User: The target is MPN domain-containing protein, and the binder is a nanobody. Both chains are numbered sequentially as shown, not by an antibody scheme.
Target sequence: MDTVEVDTAAWERIEVHALKDYPEECCGLLIQTAEGDAVVHPCENIQNKLHEQDPETHPRTPKTAYRMDDLQVARVLKETEDAGGRLSVIYHSHIDCDAYFSEEDQNAAQFFGEPAYPGVTYLVVSVVDRKIENRKAFAWSDATSQFEEVPLKLV
Starting binder: QVQLVESGGGLVQAGGSLRLSCAASGSTFIIRGMGWYRQAPGKQRELVAVISRGGRTKYADSVEGRSTISSDNAKNTVYLQLSSLKPEDTAVYYCNAIIPLPGGVGGSRDYWGQGTQVTVSS
The structures and the effects on binding discussed here are all computed, judged from the modelled interface, and none is measured. The starting design is the first incumbent. The first trial pairs I98Q with G104L, both in CDR3. What do the old residues do, and what happens?

Model: In the incumbent, Ile98 rests against the target's Phe111, and the backbone of Gly104 hydrogen-bonds to the target's Tyr66. The pair is predicted to leave binding about unchanged, so the incumbent stays. Gln98 still touches Phe111. Leu104 trades the Tyr66 bond for contact with the target's Arg67, while the binder's Val105 loses Ala65. These gains and losses may roughly cancel.

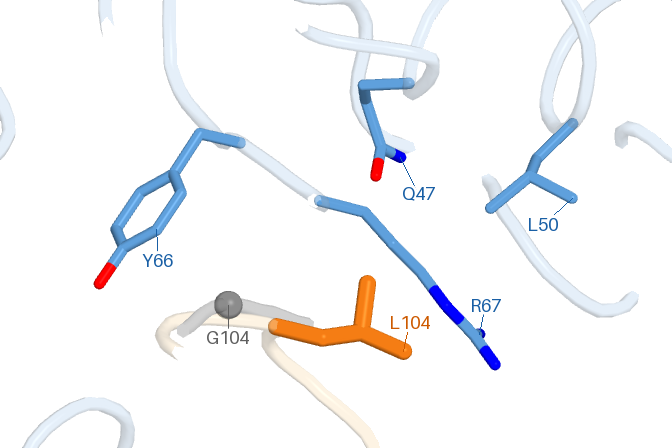
G104L beside the target's Gln47, Leu50, Tyr66 and Arg67, with the old side chain gray, the new one orange and the target blue. Here and below, any dashes link polar atoms that lie close in one sampled model; only those that persist from model to model count as bonds in the text.

User: Now CDR1, with R32L and G33P together. What is at stake there?

Model: Arg32 lies against the target's Phe111 and Ala116, and its side chain hydrogen-bonds to the backbone of Ala116. Gly33 only grazes Phe111. The double edit is predicted to weaken binding, and the incumbent stays. The model gives neither new residue a dependable position. Proline restricts the backbone, which may contribute, but the trial can't separate the two edits.

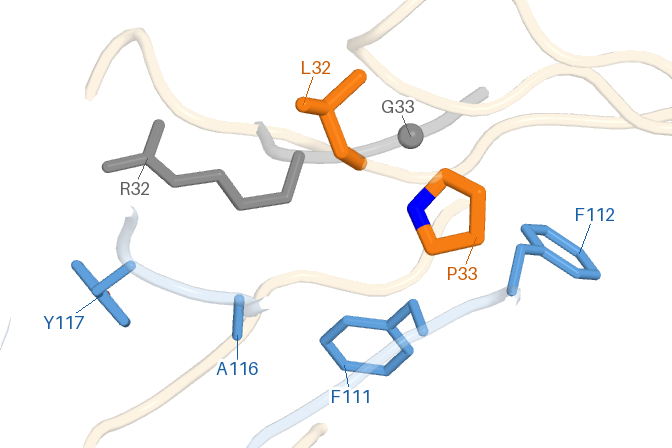
R32L and G33P near the target's Phe111, Phe112, Ala116 and Tyr117.

User: What if Gly33 becomes tyrosine instead, as G33Y, alongside R109M in CDR3?

Model: Gly33 has just that slight contact with Phe111, while Arg109 forms a salt bridge with the target's Asp70. Predicted affinity barely moves, so neither edit is kept. Tyr33 touches Phe111 and Phe112, and its side chain hydrogen-bonds to the backbone of Phe111. However, Met109 only brushes Ala74, and the binder's Arg32 and Ser52 lose contacts with the same phenylalanines. The new aromatic contacts may simply replace older ones.

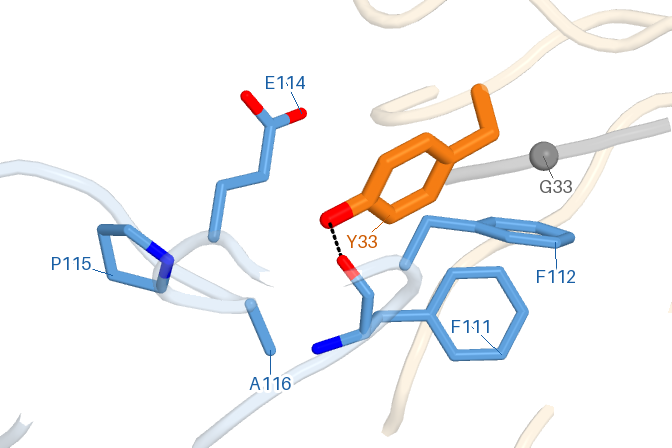
G33Y near the target's Phe111, Phe112, Glu114, Pro115 and Ala116.

User: Arg109 can also become aromatic. How does R109Y do, paired with I98V?

Model: The residues replaced are the partner of Asp70 and the small nonpolar contact on Phe111. This trial is expected to leave affinity about where it was, and the incumbent stands. Val98 keeps Phe111, and Tyr109 lies against Arg67 and Asp70. Elsewhere, Ser52 loses a hydrogen bond to the target's Glu114, and Gly104 loses its backbone bond to Tyr66. Tyr109's broader contact may offset the lost salt bridge.

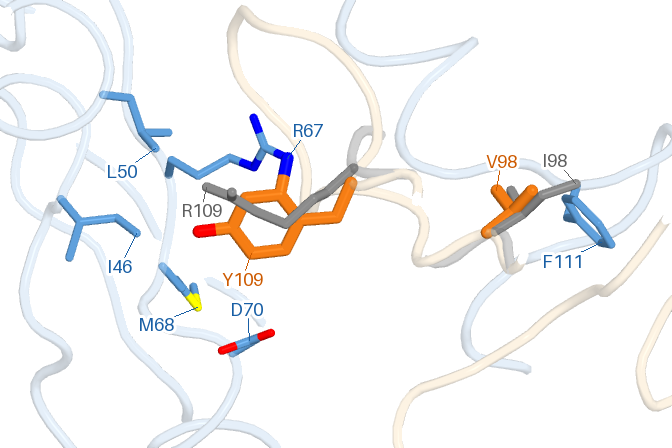
R109Y and I98V, with the old binder laid onto the new pose, near the target's Ile46, Leu50, Arg67, Met68, Asp70 and Phe111.

User: Next is a single edit in CDR3, L101D. What does Leu101 touch?

Model: Very little: it sits at the edge of the target's Asp70 and Ala108. Even so, L101D is predicted to destabilize the complex, and it is dropped. Asp101 has no well-defined placement in the model. A likely reason is charge, since the edit puts a negative side chain near the negative Asp70.

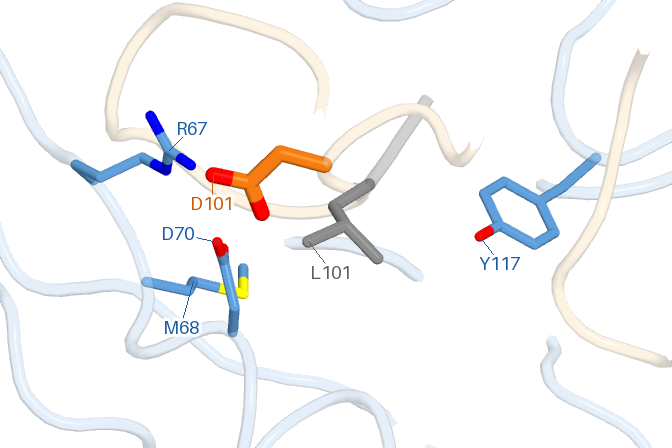
L101D, laid onto the earlier design's pose, near the target's Arg67, Met68, Asp70 and Tyr117.

User: What about G106S with R109P, still in CDR3?

Model: Gly106 makes slight contact with Arg67, and Arg109 holds its salt bridge with Asp70. The pair comes out behind in the prediction, and the incumbent is unchanged. Neither new residue is placed reliably. Losing the salt bridge is a weak explanation, because Met109 and Tyr109 also lose it at little predicted cost. Proline's rigidity is a likelier one, though G106S is not ruled out.

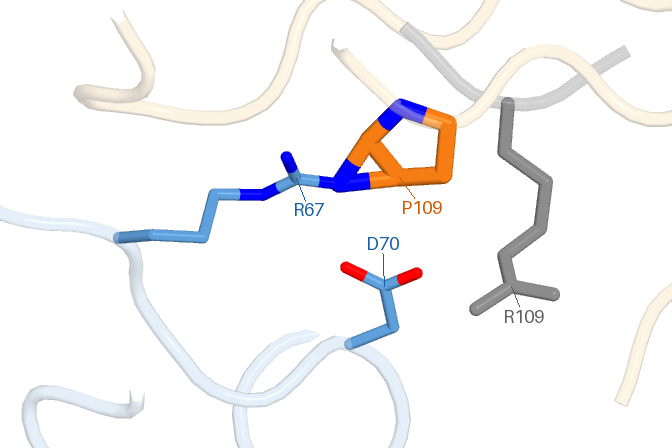
R109P near the target's Arg67 and Asp70.

User: Back to Arg32, this time as R32Y, with V50T in CDR2. What are the starting contacts?

Model: Arg32 has its contacts with Phe111 and Ala116, and Val50 rests on the target's Phe112. Together the edits are expected to reduce affinity, so they are not carried forward. The model is unsure where both new side chains go. Threonine offers Phe112 a more polar surface than valine does, which may hurt, but R32Y could equally be responsible.

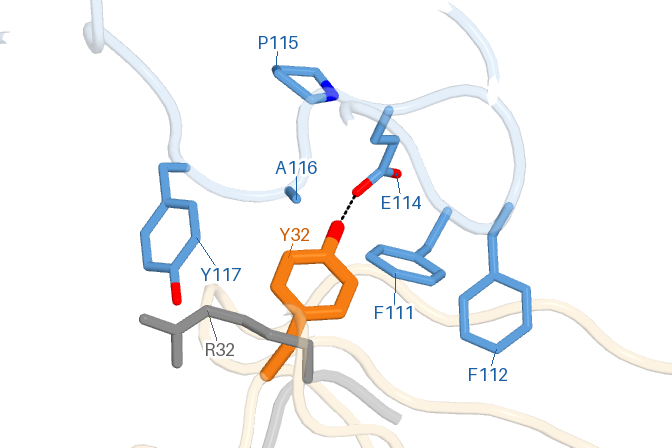
R32Y near the target's Phe111, Phe112, Glu114, Pro115, Ala116 and Tyr117.

User: And P100L with G103D, in the middle of CDR3?

Model: Pro100 touches Phe111 and Ala116, and its backbone hydrogen-bonds to the target's Tyr117. Gly103 passes close to Tyr66, Arg67, Met68 and Ala108 with only light contact. This pair is predicted to diminish binding, and the incumbent remains. No clear position emerges for Leu100 or Asp103. Aspartate adds bulk and charge where glycine has no side chain, a plausible problem that this trial does not isolate.

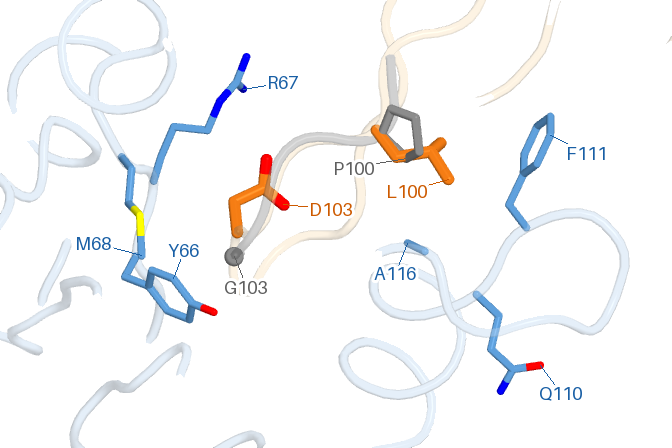
P100L and G103D near the target's Tyr66, Arg67, Met68, Gln110, Phe111 and Ala116.

User: Does a polar, uncharged residue suit position 32? The trial is R32Q with I51L.

Model: Arg32 is the one with target contacts, on Phe111 and Ala116; Ile51, in CDR2, has no steady ones. The trial is predicted to weaken binding, and both edits are discarded. Gln32 and Leu51 are both poorly defined in the model, and the contacts don't show which edit matters or why.

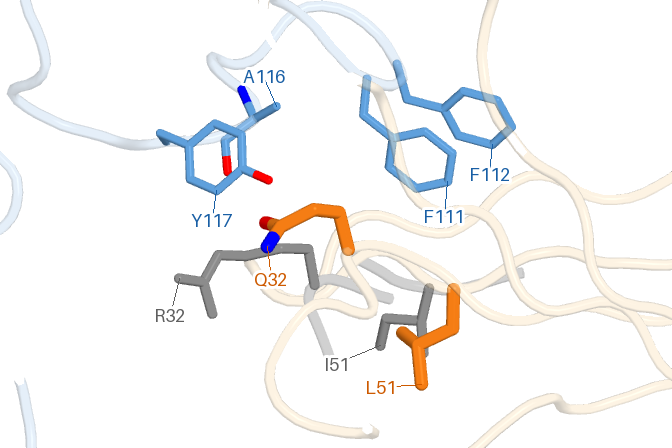
R32Q and I51L near the target's Phe111, Phe112, Ala116 and Tyr117.

User: Then take the side chain away entirely, with R32G, and add L101Y. What follows?

Model: That gives up Arg32's contacts with Phe111 and Ala116, and replaces a Leu101 that only skims Asp70 and Ala108. Predicted binding holds about level, and the incumbent stays. Gly32 just reaches Phe111, and Tyr101 lightly meets Arg67, Asp70, Ala108 and Tyr117. The binder's Phe29 swaps Lys78 for Val73, Val105 loses Ala65, and Arg109 loses contact with Asp70 while sitting near the like-charged Arg67. The contacts don't explain why so much loss costs so little.

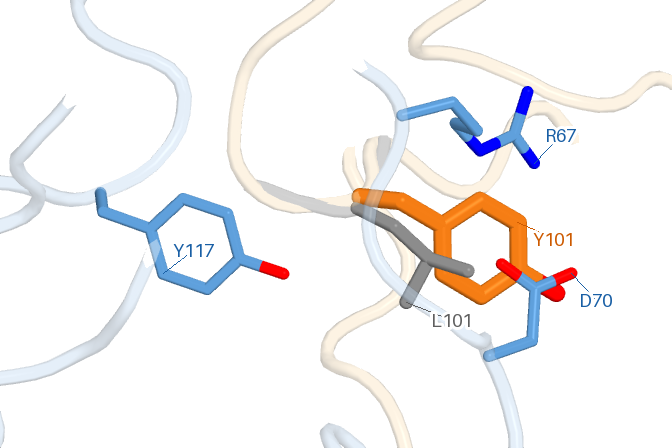
L101Y near the target's Arg67, Asp70 and Tyr117.

User: In CDR2, S52I is tried alone. What does Ser52 contribute?

Model: It touches Phe111 and Phe112 and hydrogen-bonds to Glu114. Replacing it is predicted to make little difference, so serine stays. Ile52 keeps only Phe111. In CDR1, Phe29 shifts from Leu77 and Lys78 to Ala74, and Ile30 gains Leu77 and Glu81, while Arg56 loses a hydrogen bond to the backbone of Phe112. The new nonpolar contacts may make up for the lost polar ones.

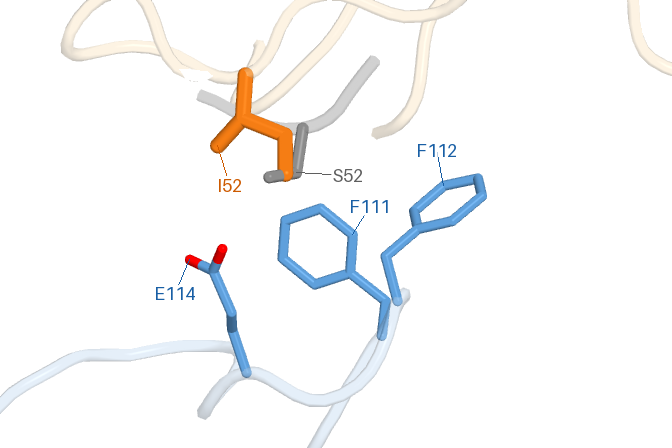
S52I near the target's Phe111, Phe112 and Glu114.

User: Position 104 comes up again, now as G104S on its own. What changes?

Model: Gly104 starts with one backbone hydrogen bond to Tyr66. G104S is predicted to strengthen binding by a large margin, and it becomes the new incumbent. Ser104 touches Ala65, pairs backbone to backbone with Tyr66, and adds a side-chain hydrogen bond to Tyr66's backbone. The backbones of Leu101 and Pro102 also gain bonds to Arg67, and Ile30 gains Leu77, though Val105 loses Ala65. A small polar side chain probably fits here because it adds a bond that neither glycine nor leucine can make.

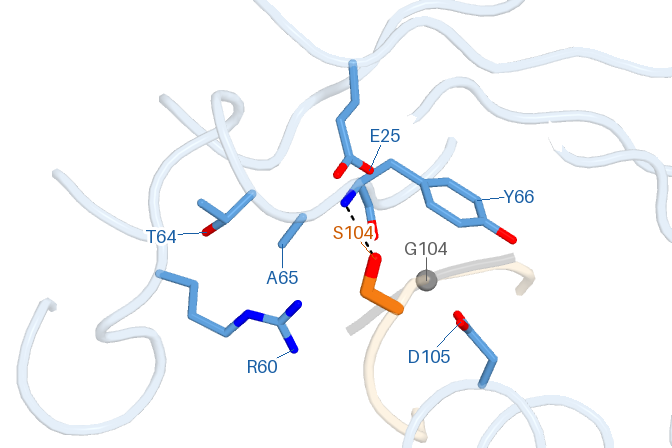
G104S near the target's Glu25, Arg60, Thr64, Ala65, Tyr66 and Asp105.

User: With Ser104 in place, what do R56K and L101W do?

Model: Arg56, in CDR2, touches Phe112 and Glu114, with a hydrogen bond to Phe112's backbone and a salt bridge to Glu114. Leu101 now contacts Arg67 and Asp70, and its backbone bonds to Arg67. The trial is expected to leave affinity much the same, and neither edit is adopted. Lys56 keeps all but the salt bridge. Trp101 also reaches the target's Leu50 and hydrogen-bonds to Met68's backbone. Pro100 gains contact with Tyr117, but Pro102 loses its bond to Arg67 and its contact with Ile90, so gains and losses may balance.

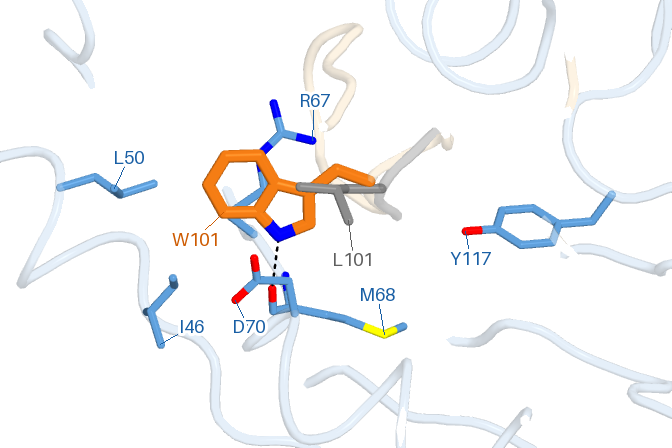
L101W near the target's Ile46, Leu50, Arg67, Met68, Asp70 and Tyr117.

User: What if Ser104 is reversed, as S104G, together with V105A?

Model: That removes the side-chain bond to Tyr66's backbone and trims Val105, whose own backbone bonds to Arg67. The pair is predicted to destabilize the complex severely, and the incumbent keeps both residues. Neither Gly104 nor Ala105 is modelled with any certainty. The result agrees with the gain from G104S alone, but V105A may share the blame.

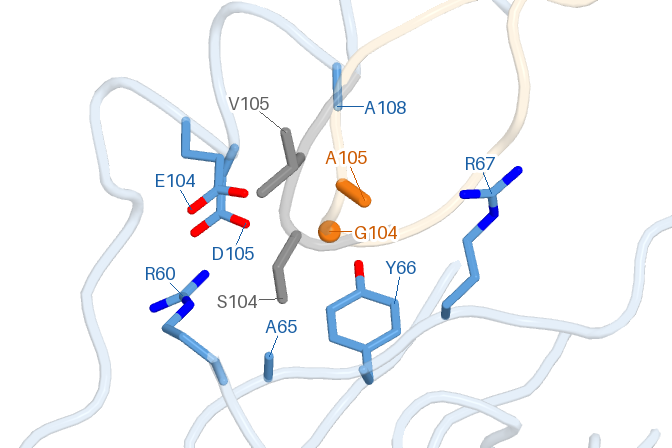
S104G and V105A near the target's Arg60, Ala65, Tyr66, Arg67, Glu104, Asp105 and Ala108.

User: Can a charge help in CDR1? The edit is S27D.

Model: Ser27 is only loosely near the target's Lys78. S27D comes out level with the incumbent in the prediction and is not kept. Asp27 does form a salt bridge with Lys78, as opposite charges allow, but Ile30 loses its contact with Leu77. One may offset the other.

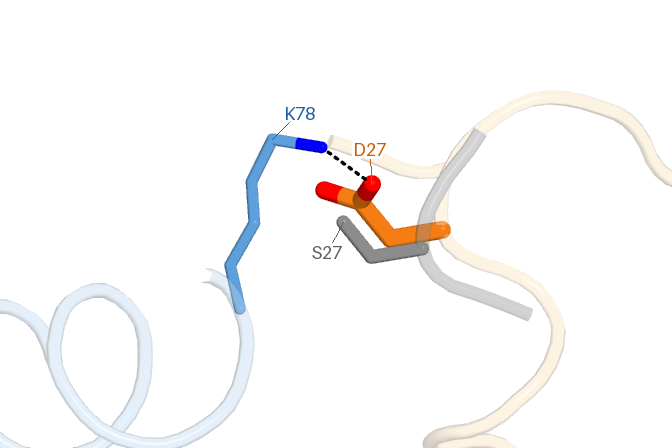
S27D near the target's Lys78.

User: Gly103 now gets a large nonpolar side chain, G103I, with no second edit. What happens?

Model: Gly103 lies lightly against Tyr66, Arg67 and Ala108. G103I is predicted to weaken binding drastically, and glycine stays. The model can't settle Ile103's position. The likely reason is size: a bulky side chain seems to have no room where glycine passes so near the target.

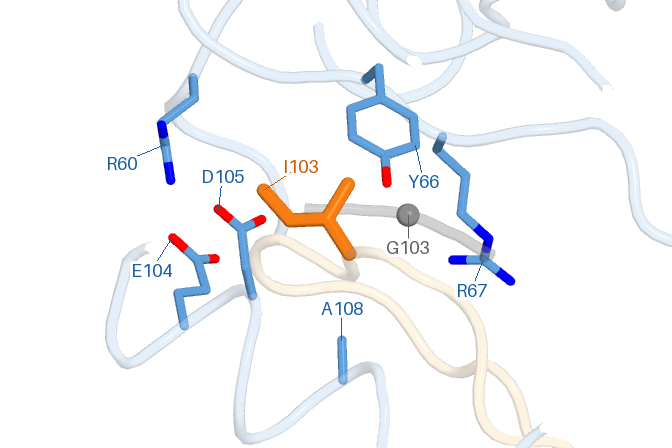
G103I near the target's Arg60, Tyr66, Arg67, Glu104, Asp105 and Ala108.

User: On either side of that stretch, the next trial makes P102I and G106S. What are they replacing?

Model: Pro102 touches Met68, Val73, Ile90 and Tyr117, with backbone bonds to Arg67 and Met68. The backbone of Gly106 bonds to Arg67. The pair is predicted to boost binding clearly, and both edits join the incumbent. Ile102 keeps every one of those contacts and adds Tyr66. Ser106 exchanges the Arg67 bond for a side-chain bond to Asn107's backbone, and Leu101 loses its backbone bond to Arg67. Isoleucine's nonpolar bulk suits its mostly nonpolar neighbors, but the two edits are not tested apart.

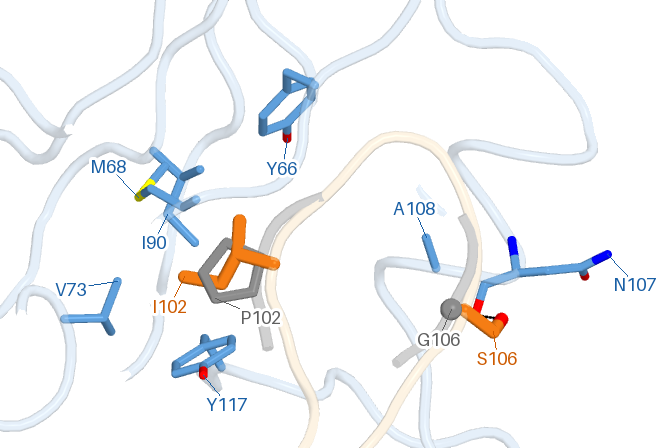
P102I and G106S near the target's Tyr66, Met68, Val73, Ile90, Asn107, Ala108 and Tyr117.

User: And I30L in CDR1, with S108T in CDR3?

Model: Ile30 touches Leu77, while Ser108 has no steady target contact. The trial comes out clearly ahead in the prediction, and both edits are carried forward. Leu30 touches Ala74 as well as Leu77, and Arg32 gains a side-chain bond to Pro115's backbone. Thr108 still touches nothing steadily. Leucine's different shape may help it reach both nonpolar residues, though the contribution of S108T stays unknown.

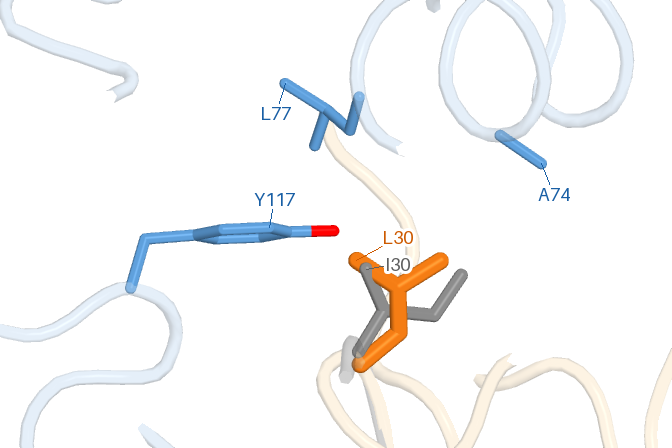
I30L near the target's Ala74, Leu77 and Tyr117.

User: Which design is best overall, and how does it compare with the start?

Model: It is the incumbent carrying G104S, P102I, G106S, I30L and S108T, and it is predicted to bind far more strongly than the starting design.
Final binder: QVQLVESGGGLVQAGGSLRLSCAASGSTFLIRGMGWYRQAPGKQRELVAVISRGGRTKYADSVEGRSTISSDNAKNTVYLQLSSLKPEDTAVYYCNAIIPLIGSVSGTRDYWGQGTQVTVSS

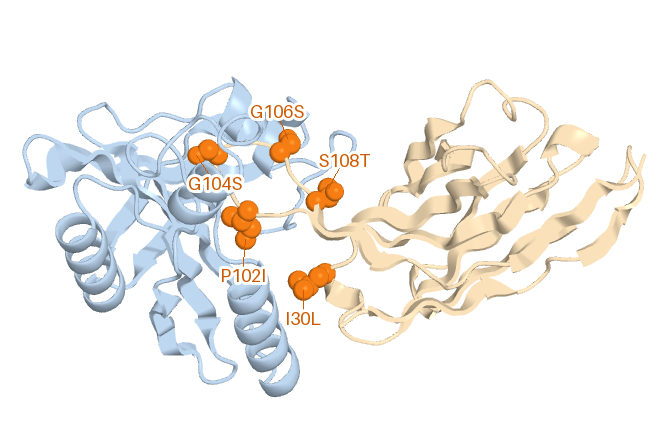
The whole final complex, with the target pale blue, the binder pale orange and the side chains that differ from the start shown as orange spheres.

User: So what does this target want from a binder?

Model: Above all, the predictions favor a close-fitting CDR3 along the target's Tyr66 to Met68. Position 104 wants a small polar side chain: serine gives the clearest gain, and it does so alone. Position 103 wants glycine, since isoleucine alone is very costly and aspartate also fails, though in a pair. Position 102 appears to suit a bulky nonpolar residue facing Met68, Val73, Ile90 and Tyr117, and serine at 106 may help, but their gain is shared.

Position 101 accepts leucine, and tyrosine or tryptophan in paired trials, but an acid beside Asp70 is best avoided. In CDR1, a nonpolar residue at 30 suits Ala74 and Leu77, with leucine favored only as part of a pair.

Around Phe111 and Phe112, nonpolar contacts from positions 50, 98 and 100 line the interface. Position 98 tolerates valine or glutamine in pairs, whereas the paired changes at 50 and 100 fare worse. Arg32 and Arg56 suit Glu114 by charge, yet neither is proven essential: glycine at 32 and lysine at 56 hold level in pairs, while leucine, tyrosine and glutamine at 32 appear only in weaker pairs.

A new salt bridge is no guarantee of a gain, as S27D shows, and the one between Arg109 and Asp70 looks replaceable. Proline at 33 or 109 is a risk, though neither is tested alone.